The target is a PepSY-like domain-containing protein from Corallibacter sp., possibly a single domain of the full protein.

Target sequence: MKKQVLIFAATICIAISGQSQDLAQNQVPSVILNTFNNSFPKASDIEWEMDGVLYNVDFEIGWNTDHEIWYNSQGVLVRHKEDITKDELPKVVMNRLKANFKGYAIDDIERMTDEDKISYKIELNTFTRQDLDVIIDQQGNLISKMLD

The binder is a helical minibinder of 94 residues.

Starting design: SVQEKFEDAMAEIKDRVDAGSGETADEIEKEINRRMEVITDERMAEIDALKQEPGFAGSPAKQAEAQRERQEFFALKKSVRPEVKAYIRELRRQ

Structure prediction before any mutation:
Amino acid sequence: MKKQVLIFAATICIAISGQSQDLAQNQVPSVILNTFNNSFPKASDIEWEMDGVLYNVDFEIGWNTDHEIWYNSQGVLVRHKEDITKDELPKVVMNRLKANFKGYAIDDIERMTDEDKISYKIELNTFTRQDLDVIIDQQGNLISKMLD
Amino acid sequence: SVQEKFEDAMAEIKDRVDAGSGETADEIEKEINRRMEVITDERMAEIDALKQEPGFAGSPAKQAEAQRERQEFFALKKSVRPEVKAYIRELRRQ
Repeated sequence: MKKQVLIFAATICIAISGQSQDLAQNQVPSVILNTFNNSFPKASDIEWEMDGVLYNVDFEIGWNTDHEIWYNSQGVLVRHKEDITKDELPKVVMNRLKANFKGYAIDDIERMTDEDKISYKIELNTFTRQDLDVIIDQQGNLISKMLD
Repeated sequence: SVQEKFEDAMAEIKDRVDAGSGETADEIEKEINRRMEVITDERMAEIDALKQEPGFAGSPAKQAEAQRERQEFFALKKSVRPEVKAYIRELRRQ
């Protein structure tokens, strides 16, 4: 019998991402704090939370760049979300948006790196229909489409 | 003040849009972000200059001042950015 472990883990991660517990900085393991401060010395508005068993940090760099990182208890980066501009999208992703979502304007773009896999969450706005959040992988495949 | 600089940049751009500049919402968004980044970089440079003063590392009071100045700036940014997003979203709906 084949074991089905990976699919269940991905589903659980999606469900858990909506729950968090705020942490004071002194509740974050020093290995994680040292890794973070060395990697992002210009970070500001730093907020720590527990997300399941992962340590989540939300922070800003400069005027318009938001970041979110998840560390495991050993200080290893597991997931990274960051704001990017439309010019930073791969051509194949932009082409998918133009082909499948005509009449929508691109609003916010977030690049997500999940253990080596890169995907893009794109907010799409329109005049006459509900706004959309879409996730497209780096090959241009539509992964999800959600009403905003 | 930094707040006045943010307000002045937005007012100038809104006046230009109201006068019929012909700029797209994307062009307006880029210009707003460019101006706000300049204001941000200048403020961060001022705060970083505090850290370069002699005796900074040995003065908890000077360290706390630099931290307060940075926190105040990012609190202001946190209040301004949603207003900018709302304005750009409104322009796109027109």

The site includes a target loop carrying G62, W63 and N64, and acidic residues such as D45, E60, D107 and D108. In the starting design, all three binder helices pack against W63, and basic side chains along helix 3 pair with the acids. All structures and outcomes here are computed, not measured: each edit's effect is inferred from how a prediction rates the interface. Each mutant is compared with the parent, the best design so far.

The first mutant, E37->Q, is predicted to bind much more weakly. In the parent, E37 on helix 2 hydrogen-bonds to the backbone of target W63 and packs against that residue. Glutamine has nearly the same shape and can also hydrogen-bond, yet the mutant cannot be placed on the target with confidence. The contacts do not explain so large an effect.

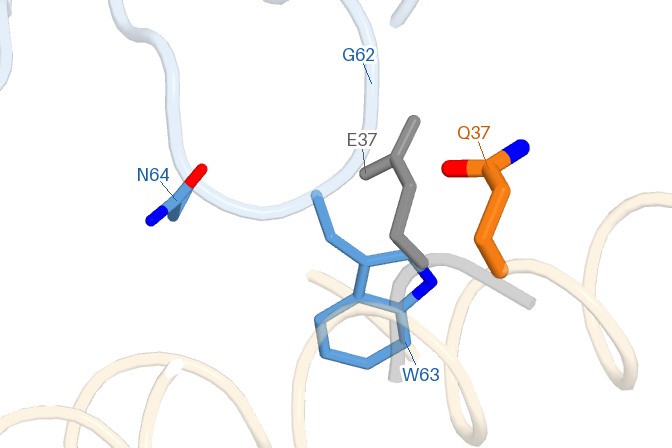
E37->Q near target G62, W63 and N64, with the old side chain gray, the new one orange and target residues blue. Dashes in these pictures mark polar contacts in a single prediction; the description keeps to bonds found in a majority of the models.

R81->I ranks far worse. Binder R81, on helix 3, forms salt bridges with target E60 and D66, hydrogen-bonds to the W63 backbone and packs on W63. Isoleucine is short, branched and nonpolar, so it can supply none of the polar interactions, which probably explains why no reliable complex emerges.

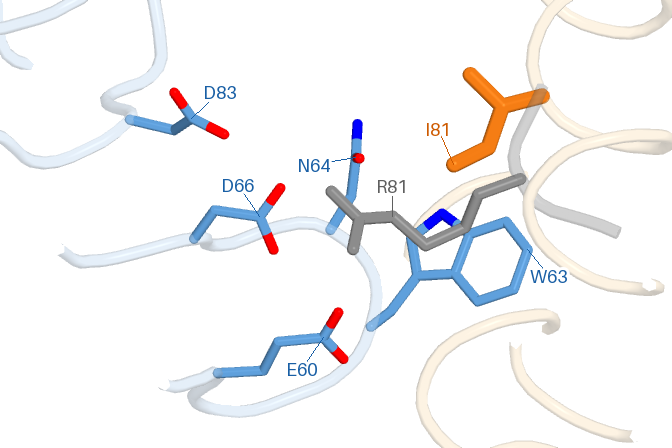
R81->I with target E60, W63, N64, D66 and D83.

K85->N is predicted to weaken binding, though less severely. Further along helix 3, the parent's lysine forms a salt bridge with target D108. Asparagine lacks both its charge and its reach. The mutant's pose is uncertain, but losing that pairing is a plausible cause.

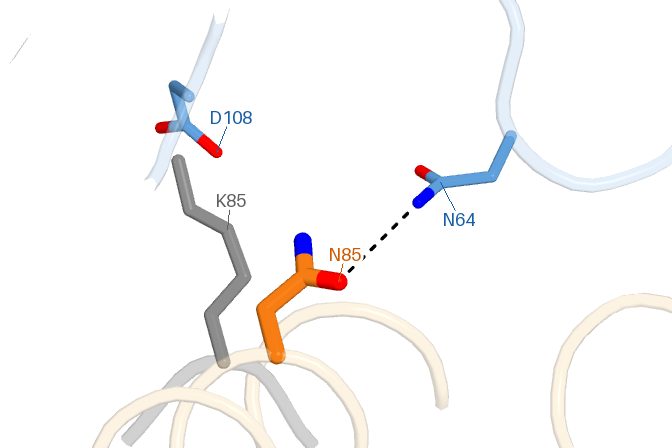
K85->N with target N64 and D108.

With E37->I, the design ranks far worse and has no dependable docking position. Isoleucine could offer target W63 a hydrophobic surface, but its side chain cannot hydrogen-bond to the loop backbone as the glutamate does. That may be part of the cost.

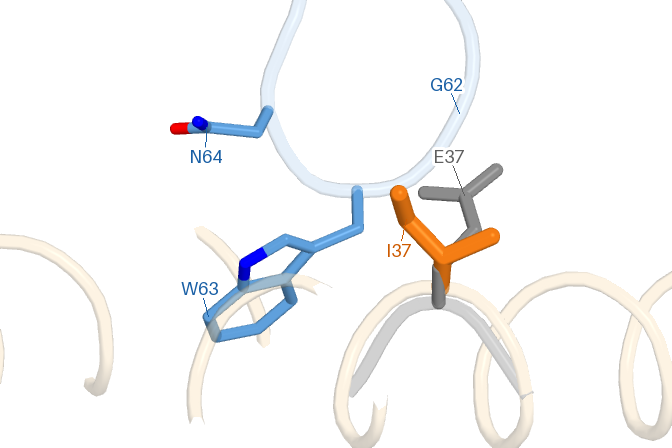
E37->I laid onto the parent's pose, with target G62, W63 and N64.

E37->M is predicted to bind more weakly, by a smaller margin than the isoleucine mutant. Methionine also gives up the hydrogen bond to target W63, but it is flexible and unbranched, and may sit better in the helix and against the ring. With the binding mode unresolved, this remains a guess.

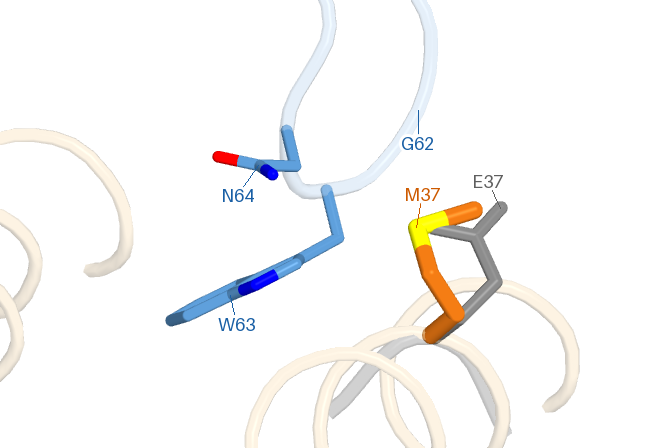
E37->M laid onto the parent's pose, with target G62, W63 and N64.

R81->Y is predicted to weaken binding greatly, and the complex is poorly defined. Tyrosine could in principle stack on target W63 and donate a hydrogen bond, but it has no positive charge for E60 and D66. Bulk and a hydroxyl appear to be no substitute for arginine.

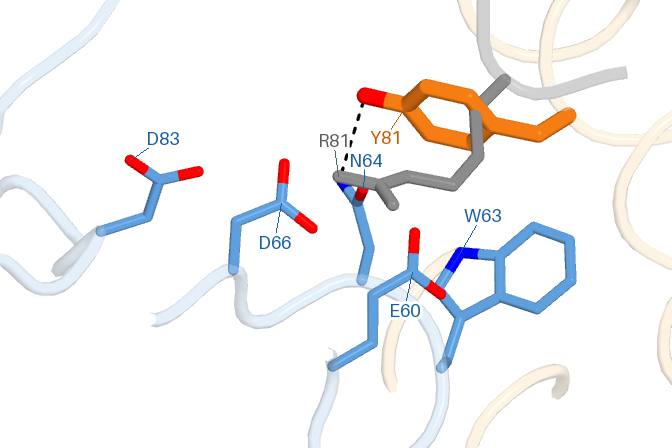
R81->Y with target E60, W63, N64, D66 and D83.

The M36->A mutant ranks far worse. M36, on helix 2, is one of the binder side chains packed around target W63. Cutting it back to a methyl group probably leaves part of the indole ring uncovered, and may also loosen the binder's own helix packing. No trustworthy pose is available to separate these possibilities.

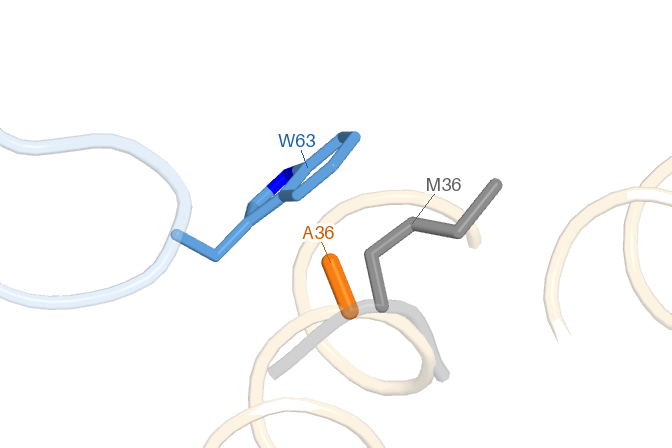
M36->A laid onto the parent's pose, with target W63.

K78->E is predicted to bind much more weakly. In the parent, this helix 3 lysine forms a salt bridge with target D45. Reversing the charge sets one carboxylate against another, and the likely repulsion fits the failure to find a convincing complex.

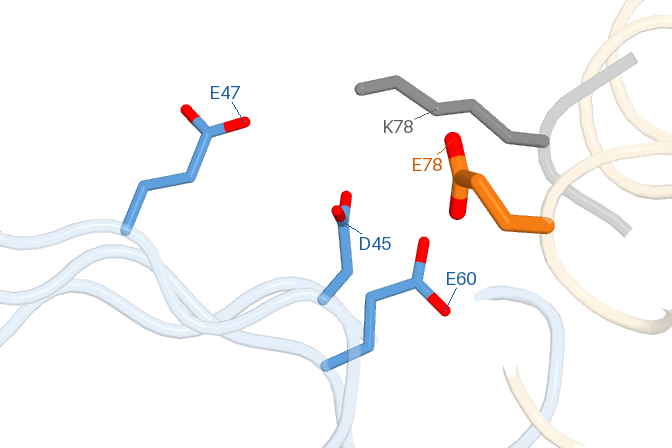
K78->E with target D45, E47 and E60.

R81->Q ranks far worse, again without a settled pose. Glutamine keeps a polar tip that can donate hydrogen bonds, but it is shorter than arginine and neutral. Polarity alone seems insufficient opposite target E60 and D66.

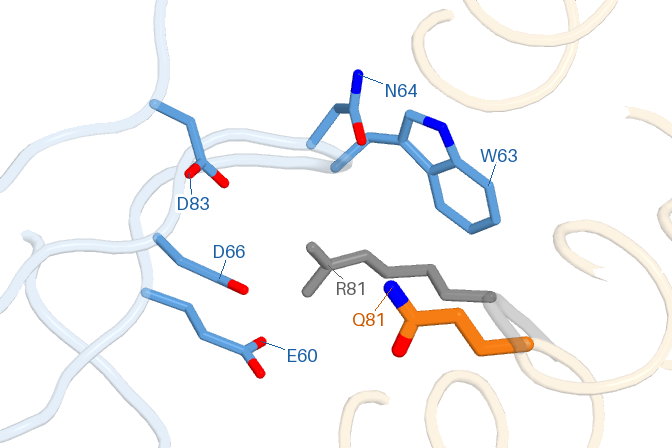
R81->Q laid onto the parent's pose, with target E60, W63, N64, D66 and D83.

R81->A is predicted to weaken binding sharply and leaves the binder's placement in doubt. Alanine removes the salt bridges, the side-chain hydrogen bond and most of the surface offered to target W63. Since it adds nothing that could clash, the losses at this position probably come from missing the arginine itself.

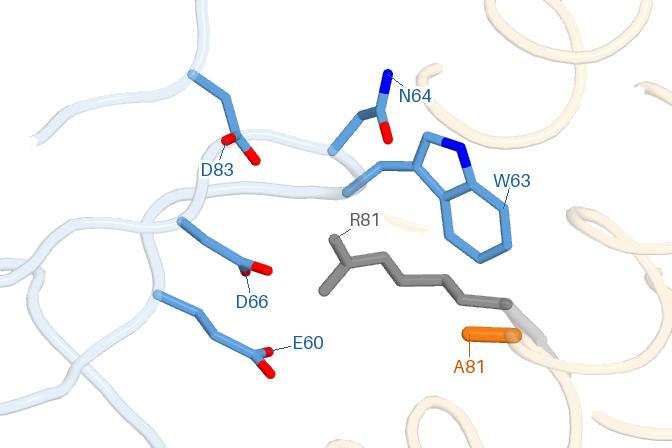
R81->A laid onto the parent's pose, with target E60, W63, N64, D66 and D83.

F74->N is predicted to bind much more tightly. The parent's phenylalanine, on helix 3, packs against target S44, while the asparagine only grazes S44 and D45. No new hydrogen bond or salt bridge from it accounts for the gain. One inference is that a large hydrophobic ring suits this polar patch poorly, and that a small amide lets the neighboring K77 and K78 settle against their acidic partners. This mutant becomes the parent.

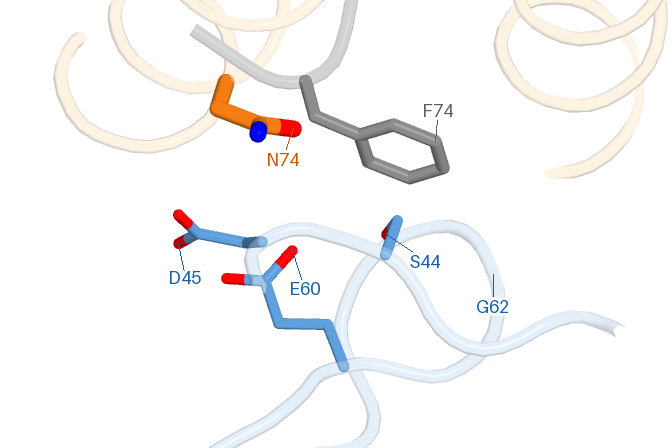
F74->N with target S44, D45, E60 and G62.

Adding R70->E gives a design that ranks better still. Position 70 lies a turn before N74 on helix 3, and neither the arginine nor the glutamate makes lasting contact with the target, so the contacts offer no explanation. An indirect effect on the binder's basic helix is possible. The edit is kept, and the parent now carries R70->E/F74->N.

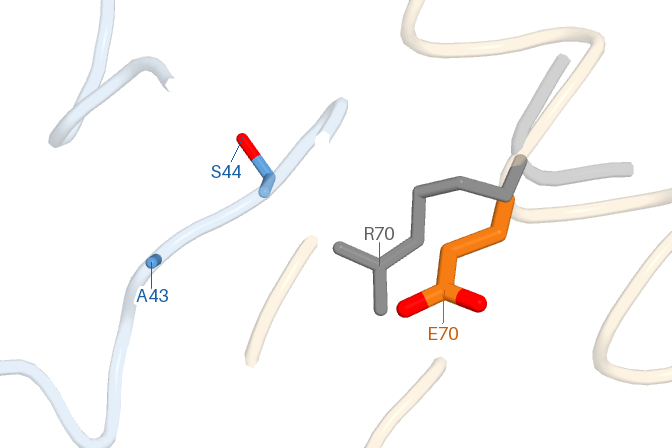
R70->E with target A43 and S44.

E37->Q, made on this new parent, ranks about the same. The glutamate here packs on target G62 and hydrogen-bonds to the W63 backbone; the glutamine retains that hydrogen bond and packs on W63. The same edit was very costly in the starting design, so its effect depends on the rest of the binder. The negative charge is evidently dispensable here, perhaps because the improved interface can absorb a small disturbance. The parent keeps E37.

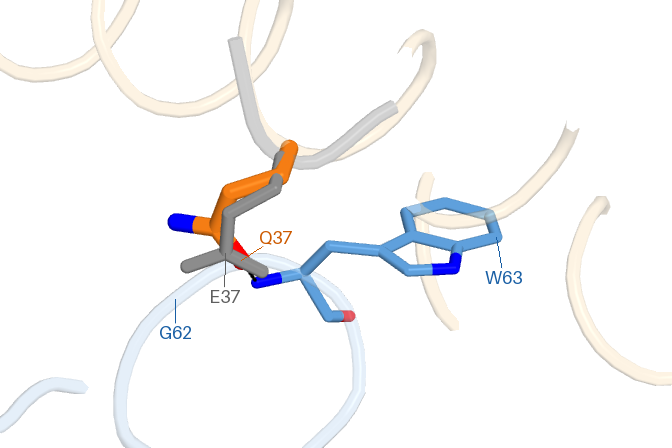
E37->Q on the R70->E/F74->N parent, with target G62 and W63.

The K77->E mutant is predicted to bind far more weakly. Binder K77, on helix 3, forms a salt bridge with target E60, hydrogen-bonds to the G62 backbone and packs on W63. Glutamate would repel E60 and cannot donate a hydrogen bond to a backbone carbonyl. Those losses probably explain why even this parent no longer yields a credible pose once edited.

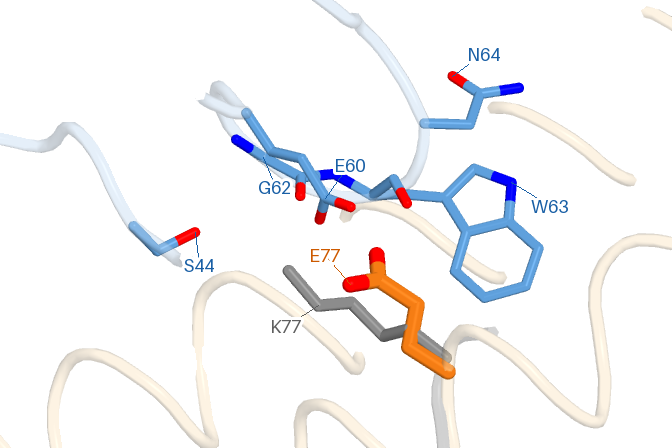
K77->E laid onto the parent's pose, with target S44, E60, G62, W63 and N64.

R93->E leaves predicted binding essentially unchanged. Near the end of helix 3, arginine and glutamate both pack on target F127, which suggests that the contact relies on the side chain's aliphatic stem more than its charge. Binder R92 gains a hydrogen bond to the backbone of target I106, without a net benefit. The edit is not carried forward.

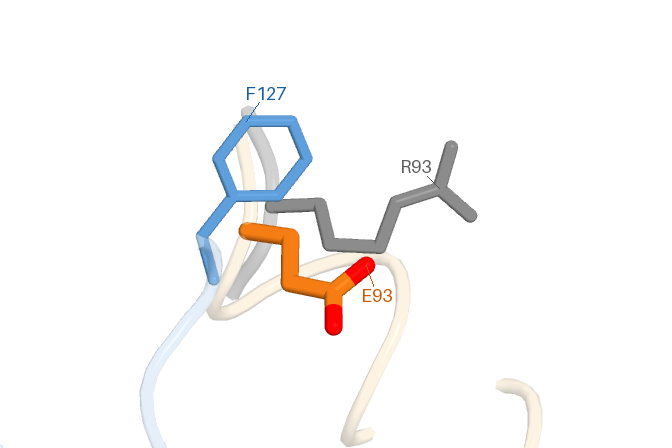
R93->E with target F127.

The best design overall is R70->E/F74->N. It ranks far better than the starting design, and its interface is predicted with confidence.

Final design: SVQEKFEDAMAEIKDRVDAGSGETADEIEKEINRRMEVITDERMAEIDALKQEPGFAGSPAKQAEAQREEQEFNALKKSVRPEVKAYIRELRRQ

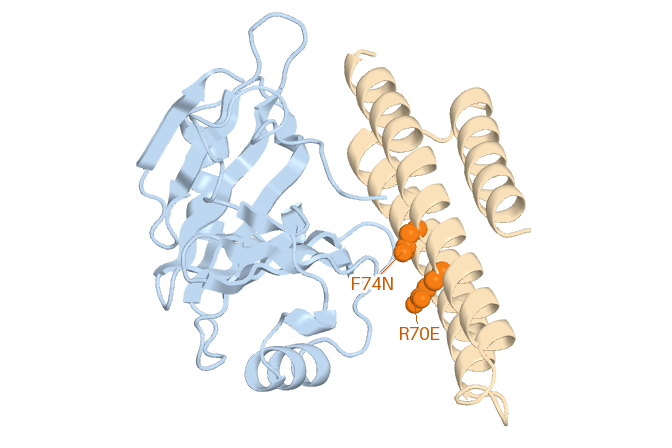
The whole final complex, with the target pale blue, the binder pale orange and the side chains that differ from the start as orange spheres.

The predictions favor a binder that encloses target W63 and meets the surrounding acids with long, positively charged side chains. Binder F6, N33, M36, T40, K77, V80 and R81 all pack on the tryptophan. Of these, M36 appears to need its hydrophobic bulk, while F6, N33, T40 and V80 are untested. Position 37 is best served by a side chain that can hydrogen-bond to the W63 backbone: glutamate, or glutamine in the improved design only.

On helix 3, the predictions favor K77 and R81 opposite target E60, K78 opposite D45, and K85 opposite D107 and D108. R81 tolerates none of the replacements tried. Further salt bridges in the final model join binder D26, K30 and R89 to target K86, D87 and D131, respectively, but their importance is untested. Position 74, beside target S44 and D45, does better with a small polar asparagine than with phenylalanine. Position 70 prefers glutamate for reasons the contacts do not reveal, and position 93 accepts either charge against F127.

The edits to avoid, by these predictions, are acidic residues at 77 or 78, neutral ones at 81 or 85, a shortened side chain at 36 and hydrophobic replacements at 37.